# Fitting a nanobody to an ArsR-type helix-turn-helix protein

How do you cover an oily patch when charged side chains lie in and around it? That is the problem at this site on an HTH arsR-type domain-containing protein from Actinomycetes, where leucines, methionines and aromatic rings share a largely helical surface with arginines and an aspartate.

The target: MLRTPTDETRLRILAWLKEPPAAADGVTADAVAERFSLPRPVAVTHLRLLEATGMLRTSRSAGRVRYHRDDVRIAEVARMFEKGW

The starting nanobody: QVQLVESGGGLVQAGGSLRLSCAASERSDDILIVGWFRQAPGKEREFVAAILLLLGLTDYADSVKGRFTISRDNNKNTISLQMNSLKPEDTAVYYCAAMLKISSPRRAEEYDHWGQGTQVTVSS

Predicted starting complex, target first:
């Protein structure tokens, strides 16, 4: 039925990060903000929540923070909530 | 300290419906998983349903799947358990619980904070 917009947005971010080139290179907070039409602080909040739970990892390149999927952790979390995955 | 308060319990005839609510009074932003458990007299506490608040993912015990729905109220800090097609076997004290980390939603020992419980009684 209904999810809050913030719950859906984080799922959409994770889904987008499966697609090239984001899957290979990771994304910056600015890229997320642009892709999802979000104020930058909102994009940062989503990314930090996903990082705090281990579903994203960060790297630093050229003075920028990039967020990458942790597919192992994401699969682990998904398995906890649906038997038989 | 996280404090959880359940409401919505009561007496209902078999086939009826009841909606339980769980509210957090403090540190609600730290909660990652909310679960519902139940305990009938003489039985062990059993898992009913859980929701991962970050992503909206849900899990249900087989015995309640298709009849119960866990959801987050958009007015925040309230998690509801809609219970339809109730059976006498659903009679129990229902507890909400909160996990401040992400771990298995079915394991009661992984939950950090518990409510005091609300009685649900289903008569035939």
């Amino acid at each position: 039925m209904l999810r809050t917009p913030t719950d859906e947005t984080r799922l959409r971010i994770l889904a987008w990060l499966k697609e090239p080139p984001a899957a290979a290179d990771g994304v910056t907070a600015d890229a997320v903000a642009e892709r999802f039409s979000l104020p930058r602080p909102v994009a940062v909040t989503h990314l930090r929540l996903l990082e705090a739970t281990g579903m994203l990892r960060t790297s630093r390149s050229a003075g920028r923070v990039r967020y990458h999927r942790d597919d192992v952790r994401i699969a682990e979390v998904a398995r906890m909530f649906e038997k038989g995955w | 300290q996280v404090q959880l308060v359940e409401s919505g319990g009561g007496l209902v005839q078999a086939g009826g419906s009841l909606r339980l609510s769980c509210a957090a009074s403090e540190r609600s932003d730290d909660i990652l998983i909310v679960g519902w458990f139940r305990q009938a007299p003489g039985k062990e506490r059993e898992f009913v349903a859980a929701i991962l608040l970050l992503l909206g993912l849900t899990d249900y015990a087989d015995s309640v799947k298709g009849r119960f729905t866990i959801s987050r109220d958009n007015n925040k800090n309230t998690i509801s358990l809609q219970m339809n097609s109730l059976k006498p076997e659903d009679t129990a004290v229902y507890y909400c619980a909160a996990m401040l980390k992400i771990s298995s939603p079915r394991r009661a020992e992984e939950y950090d904070h518990w409510g005091q419980g609300t009685q649900v009684t289903v008569s035939s």

Every structure and outcome here is a prediction, with no binding measurement behind it. Residues are numbered sequentially along each chain, not by an antibody scheme. Each step makes replacements in the current lead, the best binder so far, in or near its three recognition loops (CDR1 to CDR3).

## 1. p.Ile31Leu, p.Met99Leu, p.Pro105Ala

Together, p.Ile31Leu, p.Met99Leu and p.Pro105Ala are predicted to be harmful. Binder positions 31 and 99 make no lasting contact before or after. In CDR3, Pro105 rests against target Met80 and Phe81, while alanine keeps only Phe81. The binder also shifts, making new contacts with target Ala78 and Phe81 but losing a hydrogen bond to Arg10 and packing against Leu11 and Leu14, apparently a poor trade.

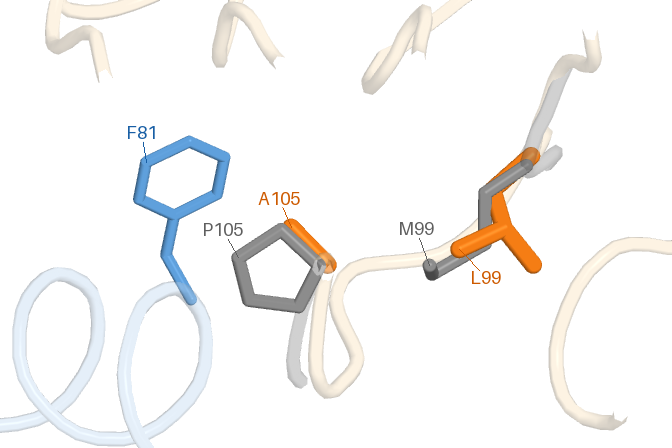
Replacements p.Pro105Ala and p.Met99Leu with target Phe81, the old binder overlaid on the new pose; old side chains are gray, new ones orange and target residues blue. Here and below, any dashes link polar atoms that lie close in one sampled model; only those that persist from model to model count as bonds in the text.

## 2. p.Leu52Ile

With p.Leu52Ile alone, predicted binding is much weaker. Leu52 in CDR2 lies against target Phe81, and the variant cannot be placed reliably on the target. Isoleucine is just as oily but branches nearer the backbone, so shape probably matters here.

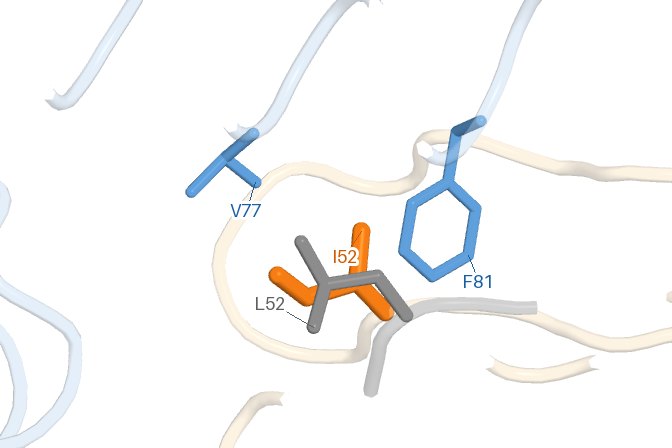
Replacement p.Leu52Ile with target Val77 and Phe81.

## 3. p.Leu55Ile, p.Leu57Ser

The CDR2 pair p.Leu55Ile and p.Leu57Ser is expected to reduce affinity. Binder Leu55 reaches target Arg10, Leu11, Leu14 and Met55, whereas isoleucine retains only Leu11. Binder position 57 still meets target Phe81 as serine, making position 55 the likelier cause.

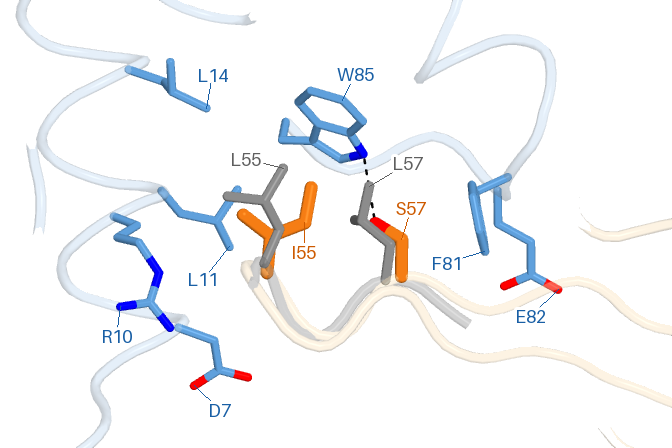
Replacements p.Leu55Ile and p.Leu57Ser with target Arg10, Leu11, Leu14 and Phe81.

## 4. p.Ala50His, p.Leu52Ser, p.Leu57Phe

Combining p.Ala50His, p.Leu52Ser and p.Leu57Phe is predicted to be very harmful. Both original CDR2 leucines press on target Phe81, which the alanine grazes. No convincing complex emerges afterward, perhaps because the close fit around that ring is disrupted.

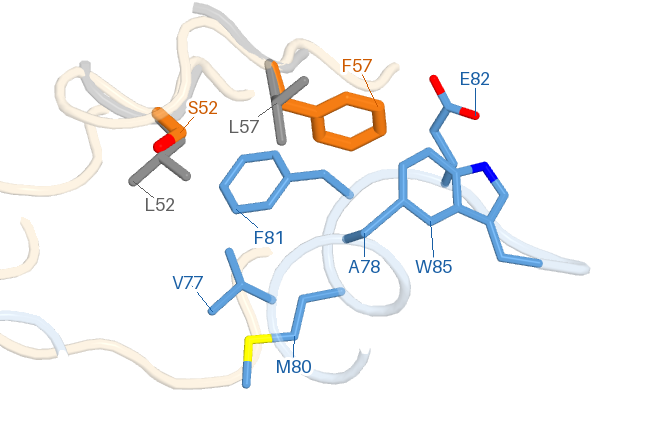
Replacements p.Leu57Phe and p.Leu52Ser, overlaid on the earlier pose, with target Val77, Phe81 and Trp85.

## 5. p.Asp59Glu, p.Ser104Asn, p.Arg106Tyr

Predicted binding is about the same with p.Asp59Glu, p.Ser104Asn and p.Arg106Tyr. Binder position 59 still meets target Phe81, position 104 still skims target Met80, and position 106 remains unengaged. These replacements are not kept.

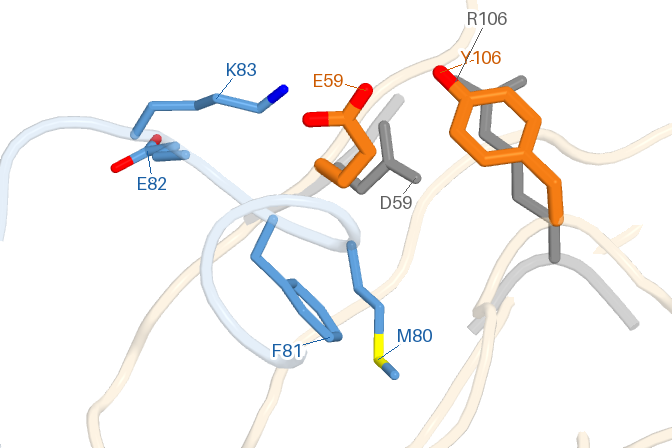
Replacements p.Asp59Glu and p.Arg106Tyr with target Met80 through Lys83.

## 6. p.Ile51Tyr, p.Leu55Asn, p.Leu57Ile

The variant with p.Ile51Tyr, p.Leu55Asn and p.Leu57Ile is expected to be a far weaker binder. In the current lead, Ile51 brushes target Phe81, Leu57 leans on it, and Leu55 nestles against target Leu11, Leu14 and Met55. The variant has no dependable placement. Polar asparagine in that oily spot is a plausible cause, though it is not tested alone.

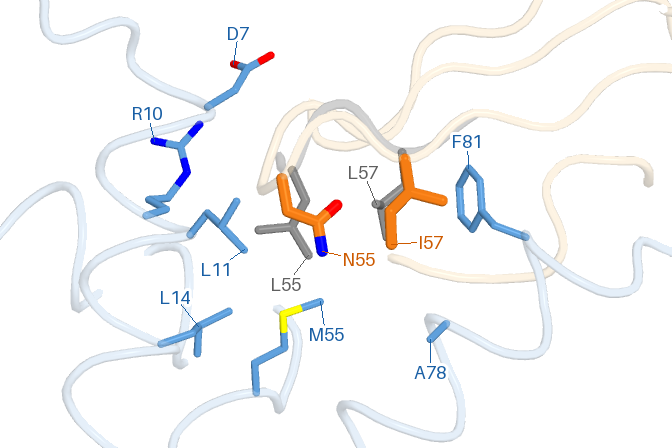
Replacements p.Leu55Asn and p.Leu57Ile with target Leu11, Leu14, Met55 and Phe81.

## 7. p.Ile102Lys

On its own, p.Ile102Lys is expected to reduce affinity sharply. Ile102 in CDR3 sits against target Thr53, and with lysine the binding arrangement becomes uncertain. Burying a charge is costly, and nearby target Arg73 may add repulsion.

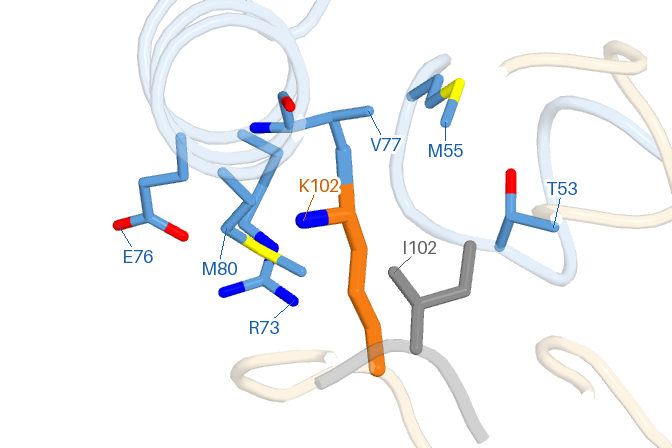
Replacement p.Ile102Lys with target Thr53, Arg73 and Val77.

## 8. p.Ala50Trp, p.Ile102Asp

The design carrying p.Ala50Trp and p.Ile102Asp is far inferior by the score. Bulky tryptophan replaces an alanine beside target Phe81, aspartate replaces the isoleucine on target Thr53, and no credible complex results. Binder position 102 may dislike either charge, although the tryptophan could also be responsible.

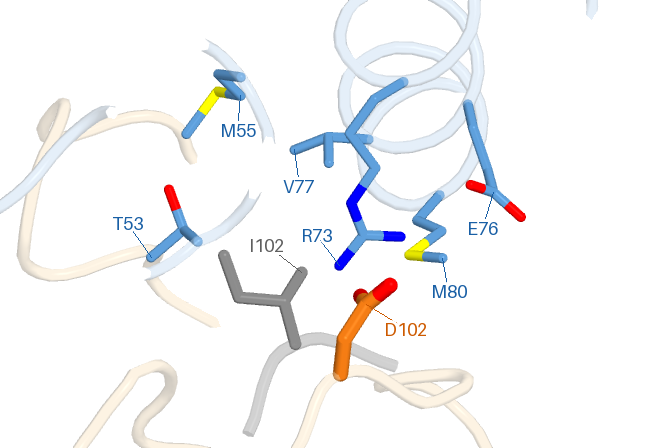
Replacement p.Ile102Asp, overlaid on the earlier pose, with target Thr53, Arg73 and Val77.

## 9. p.Ile33Met, p.Leu53Pro

The pair p.Ile33Met and p.Leu53Pro is predicted to be harmless, with no clear gain. Methionine preserves the CDR1 contact with target Phe81. Binder Leu53 only grazes target Asp7 and Arg10, and proline still grazes Asp7. Binder Leu55 lets go of target Leu14 at little apparent cost. The starting design remains the current lead.

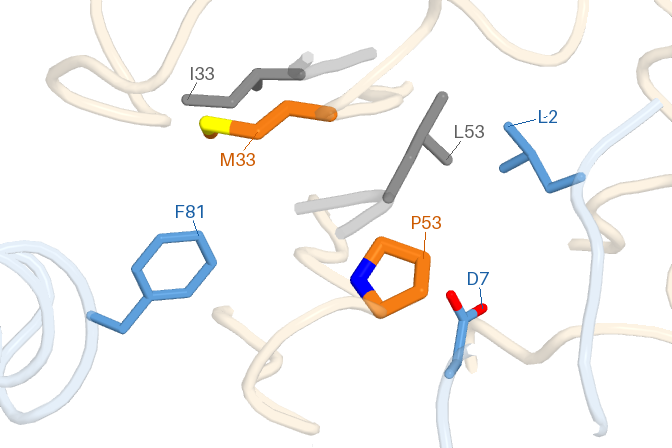
Replacements p.Leu53Pro and p.Ile33Met with target Leu2, Asp7 and Phe81.

## 10. p.Leu54Asp

Predicted binding is weaker with p.Leu54Asp. This CDR2 leucine fits among target Arg10, Leu49, Leu50, Thr53 and Met55. Aspartate keeps the backbone hydrogen bond to Arg10 but packs only against Leu49. Any attraction to the arginine seems too small to repay the lost nonpolar contact.

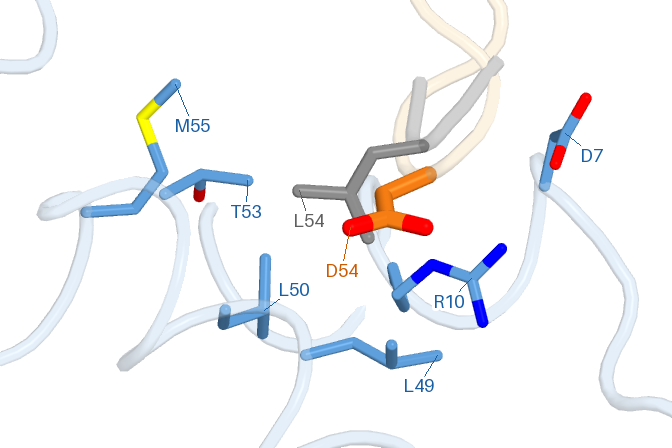
Replacement p.Leu54Asp with target Arg10, Leu49, Leu50, Thr53 and Met55.

## 11. p.Leu52Gln, p.Ser103Gly

Making p.Leu52Gln with p.Ser103Gly is predicted to be severely harmful. Binder Ser103 hardly reaches target Met80, while binder Leu52 bears directly on target Phe81. The variant finds no trustworthy fit. Step 2 points toward the lost leucine, though glycine may also loosen CDR3.

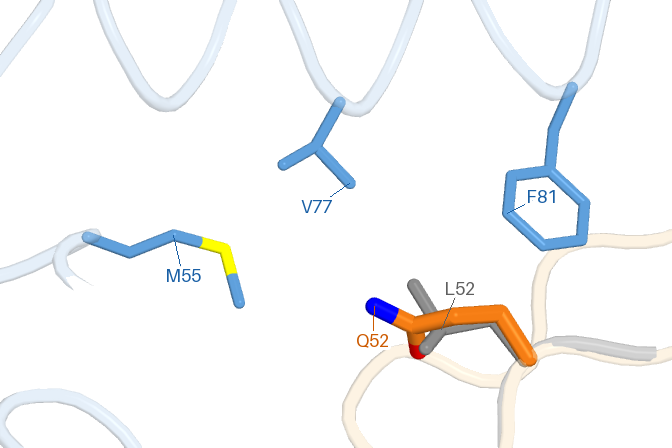
Replacement p.Leu52Gln, overlaid on the earlier pose, with target Met55, Val77 and Phe81.

## 12. p.Ser104Glu

The replacement p.Ser104Glu is expected to enhance affinity, and it joins the current lead. Serine at this CDR3 position skims target Met80, and the longer glutamate also brushes Gly84 and Trp85. Such light contacts do not clearly explain the gain.

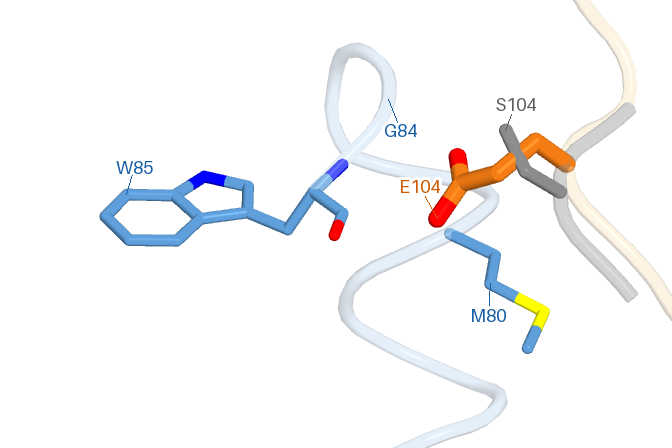
Replacement p.Ser104Glu with target Met80, Gly84 and Trp85.

## 13. p.Leu54Val, p.Leu57Val

Adding p.Leu54Val and p.Leu57Val is predicted to be helpful, and both carry forward. Binder Val54 packs less widely than leucine but keeps target Leu49, Thr53 and the backbone hydrogen bond to Arg10. Binder position 57 extends from target Phe81 to Leu11, Lys83 and Trp85. Meanwhile, binder Glu104 gains a salt bridge with target Arg79 and settles against Met80. The smaller side chains may let the loops seat better, but neither earns the credit alone.

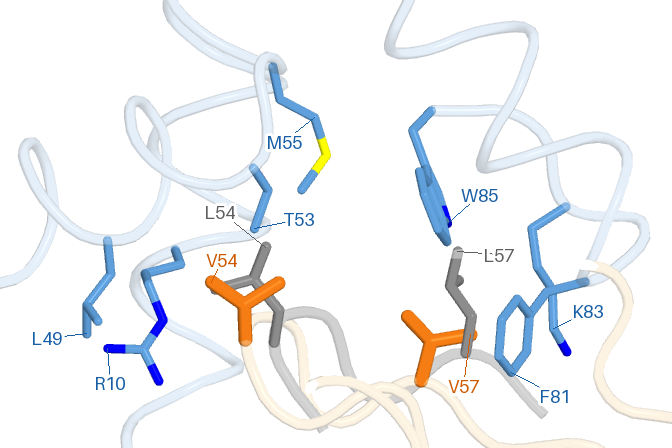
Replacements p.Leu54Val and p.Leu57Val with target Arg10, Leu49, Thr53, Phe81, Lys83 and Trp85.

## 14. p.Ser103Leu

With p.Ser103Leu, the nanobody is expected to be a weaker binder. Leucine, like serine, scarcely touches target Met80. Elsewhere, binder Glu104 loses its salt bridge and its packing against Met80, and binder Val57 loses target Lys83. The extra bulk may disturb the neighboring CDR3 geometry.

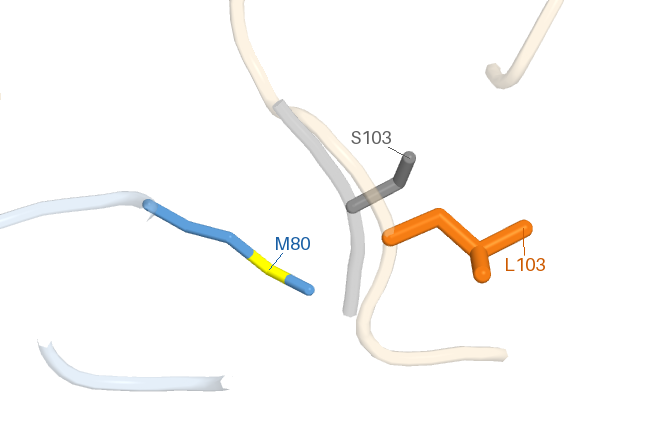
Replacement p.Ser103Leu with target Met80.

## 15. p.Leu53Val, p.Leu55Ile, p.Pro105Glu

Predicted binding is far weaker after p.Leu53Val, p.Leu55Ile and p.Pro105Glu. Binder Leu53 is peripheral, but Leu55 holds a broad patch that now includes target Trp85, and binder Pro105 covers target Met80 and Phe81. The variant cannot be positioned with confidence, plausibly because anchors in both CDR2 and CDR3 change at once.

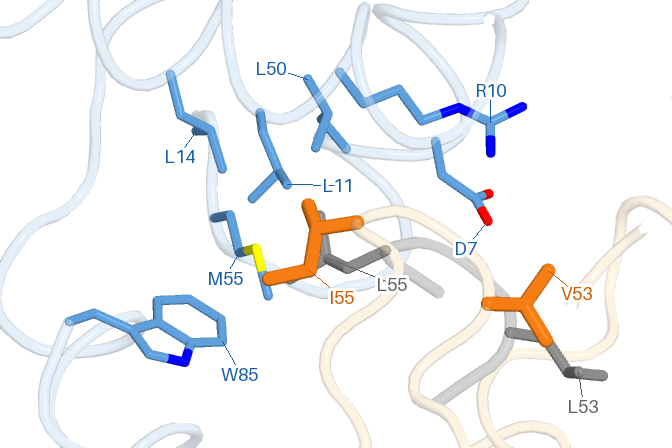
Replacements p.Leu55Ile and p.Leu53Val with target Asp7, Arg10, Leu11, Leu14 and Trp85.

## 16. p.Leu32Gln, p.Ile33Val, p.Lys101Arg

The combination of p.Leu32Gln, p.Ile33Val and p.Lys101Arg is superior by the score and becomes the current lead. In CDR1, Gln32 lightly touches target Ala52 and Thr53, where leucine made no lasting contact, and binder Val33 stays on target Phe81. Binder position 101 remains unengaged. Binder Asp59 loses its contact with Phe81 and binder Glu104 its salt bridge, so the contacts leave this gain unexplained.

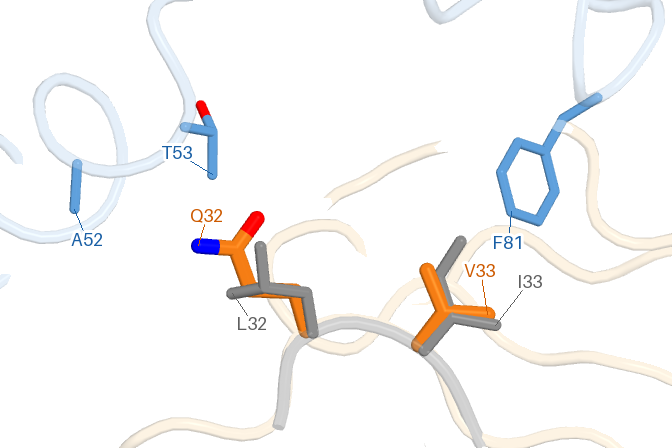
Replacements p.Ile33Val and p.Leu32Gln with target Ala52, Thr53 and Phe81.

## 17. p.Ile31Leu, p.Ser103Ala, p.Pro105Ala

Together, p.Ile31Leu, p.Ser103Ala and p.Pro105Ala are expected to reduce affinity and are not kept. Binder position 31 stays unengaged and 103 stays marginal. Binder Ala105 keeps target Phe81 but trades packing against Met80 for a hydrogen bond between their backbones. Binder Asp59 regains Phe81, while binder Val54 loses a contact it now makes with target Leu50. Proline's ring may be worth more than the new bond, but as in step 1, its removal is not isolated.

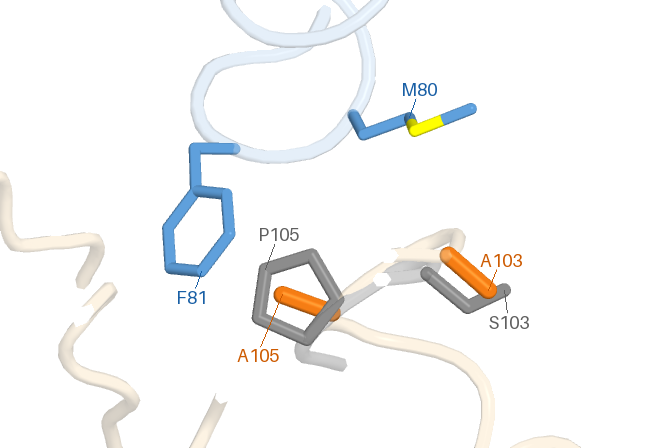
Replacements p.Pro105Ala and p.Ser103Ala with target Met80 and Phe81.

## What this target wants

The best design comes from step 16 and carries p.Leu32Gln, p.Ile33Val, p.Leu54Val, p.Leu57Val, p.Lys101Arg and p.Ser104Glu. Its predicted binding is much stronger than the starting design's, with moderate confidence in the modeled interface.

Its sequence: QVQLVESGGGLVQAGGSLRLSCAASERSDDIQVVGWFRQAPGKEREFVAAILLVLGVTDYADSVKGRFTISRDNNKNTISLQMNSLKPEDTAVYYCAAMLRISEPRRAEEYDHWGQGTQVTVSS

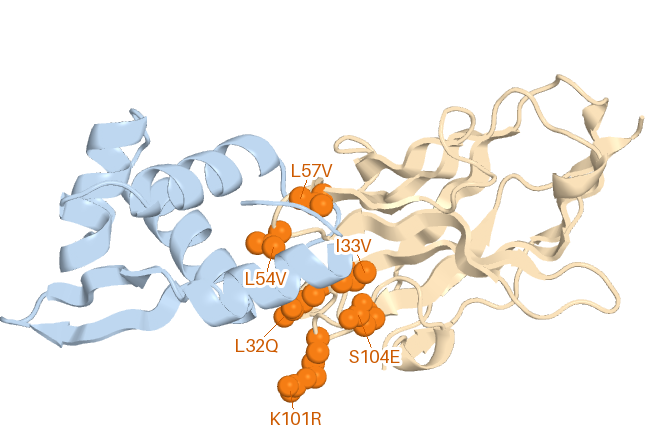
The whole final complex, with the target pale blue, the binder pale orange and side chains that differ from the start as orange spheres.

The predictions favor a closely fitted, mostly nonpolar surface. Binder Val33, Leu52, Val57 and Pro105 surround target Phe81. Binder Leu55 spans target Arg10, Leu11, Leu14, Met55 and Trp85, and binder Ile102 covers target Thr53 and Val77. Binder Val54 meets target Leu49, Leu50 and Thr53, with a backbone hydrogen bond to Arg10. At the edge, binder Asp29, Arg72 and Asn77 meet the target's N-terminus.

The favored pattern is leucine at binder positions 52 and 55, valines together at 54 and 57, isoleucine at 102, glutamate at 104 and probably proline at 105, while position 33 accepts several nonpolar side chains. The predictions argue against aspartate at 54, lysine at 102 and leucine at 103 and, less directly, against polar residues at 52 or 55 and bulk at 50. Oiliness alone is not enough, since even isoleucine is a poor substitute for leucine at 52, and probably at 55.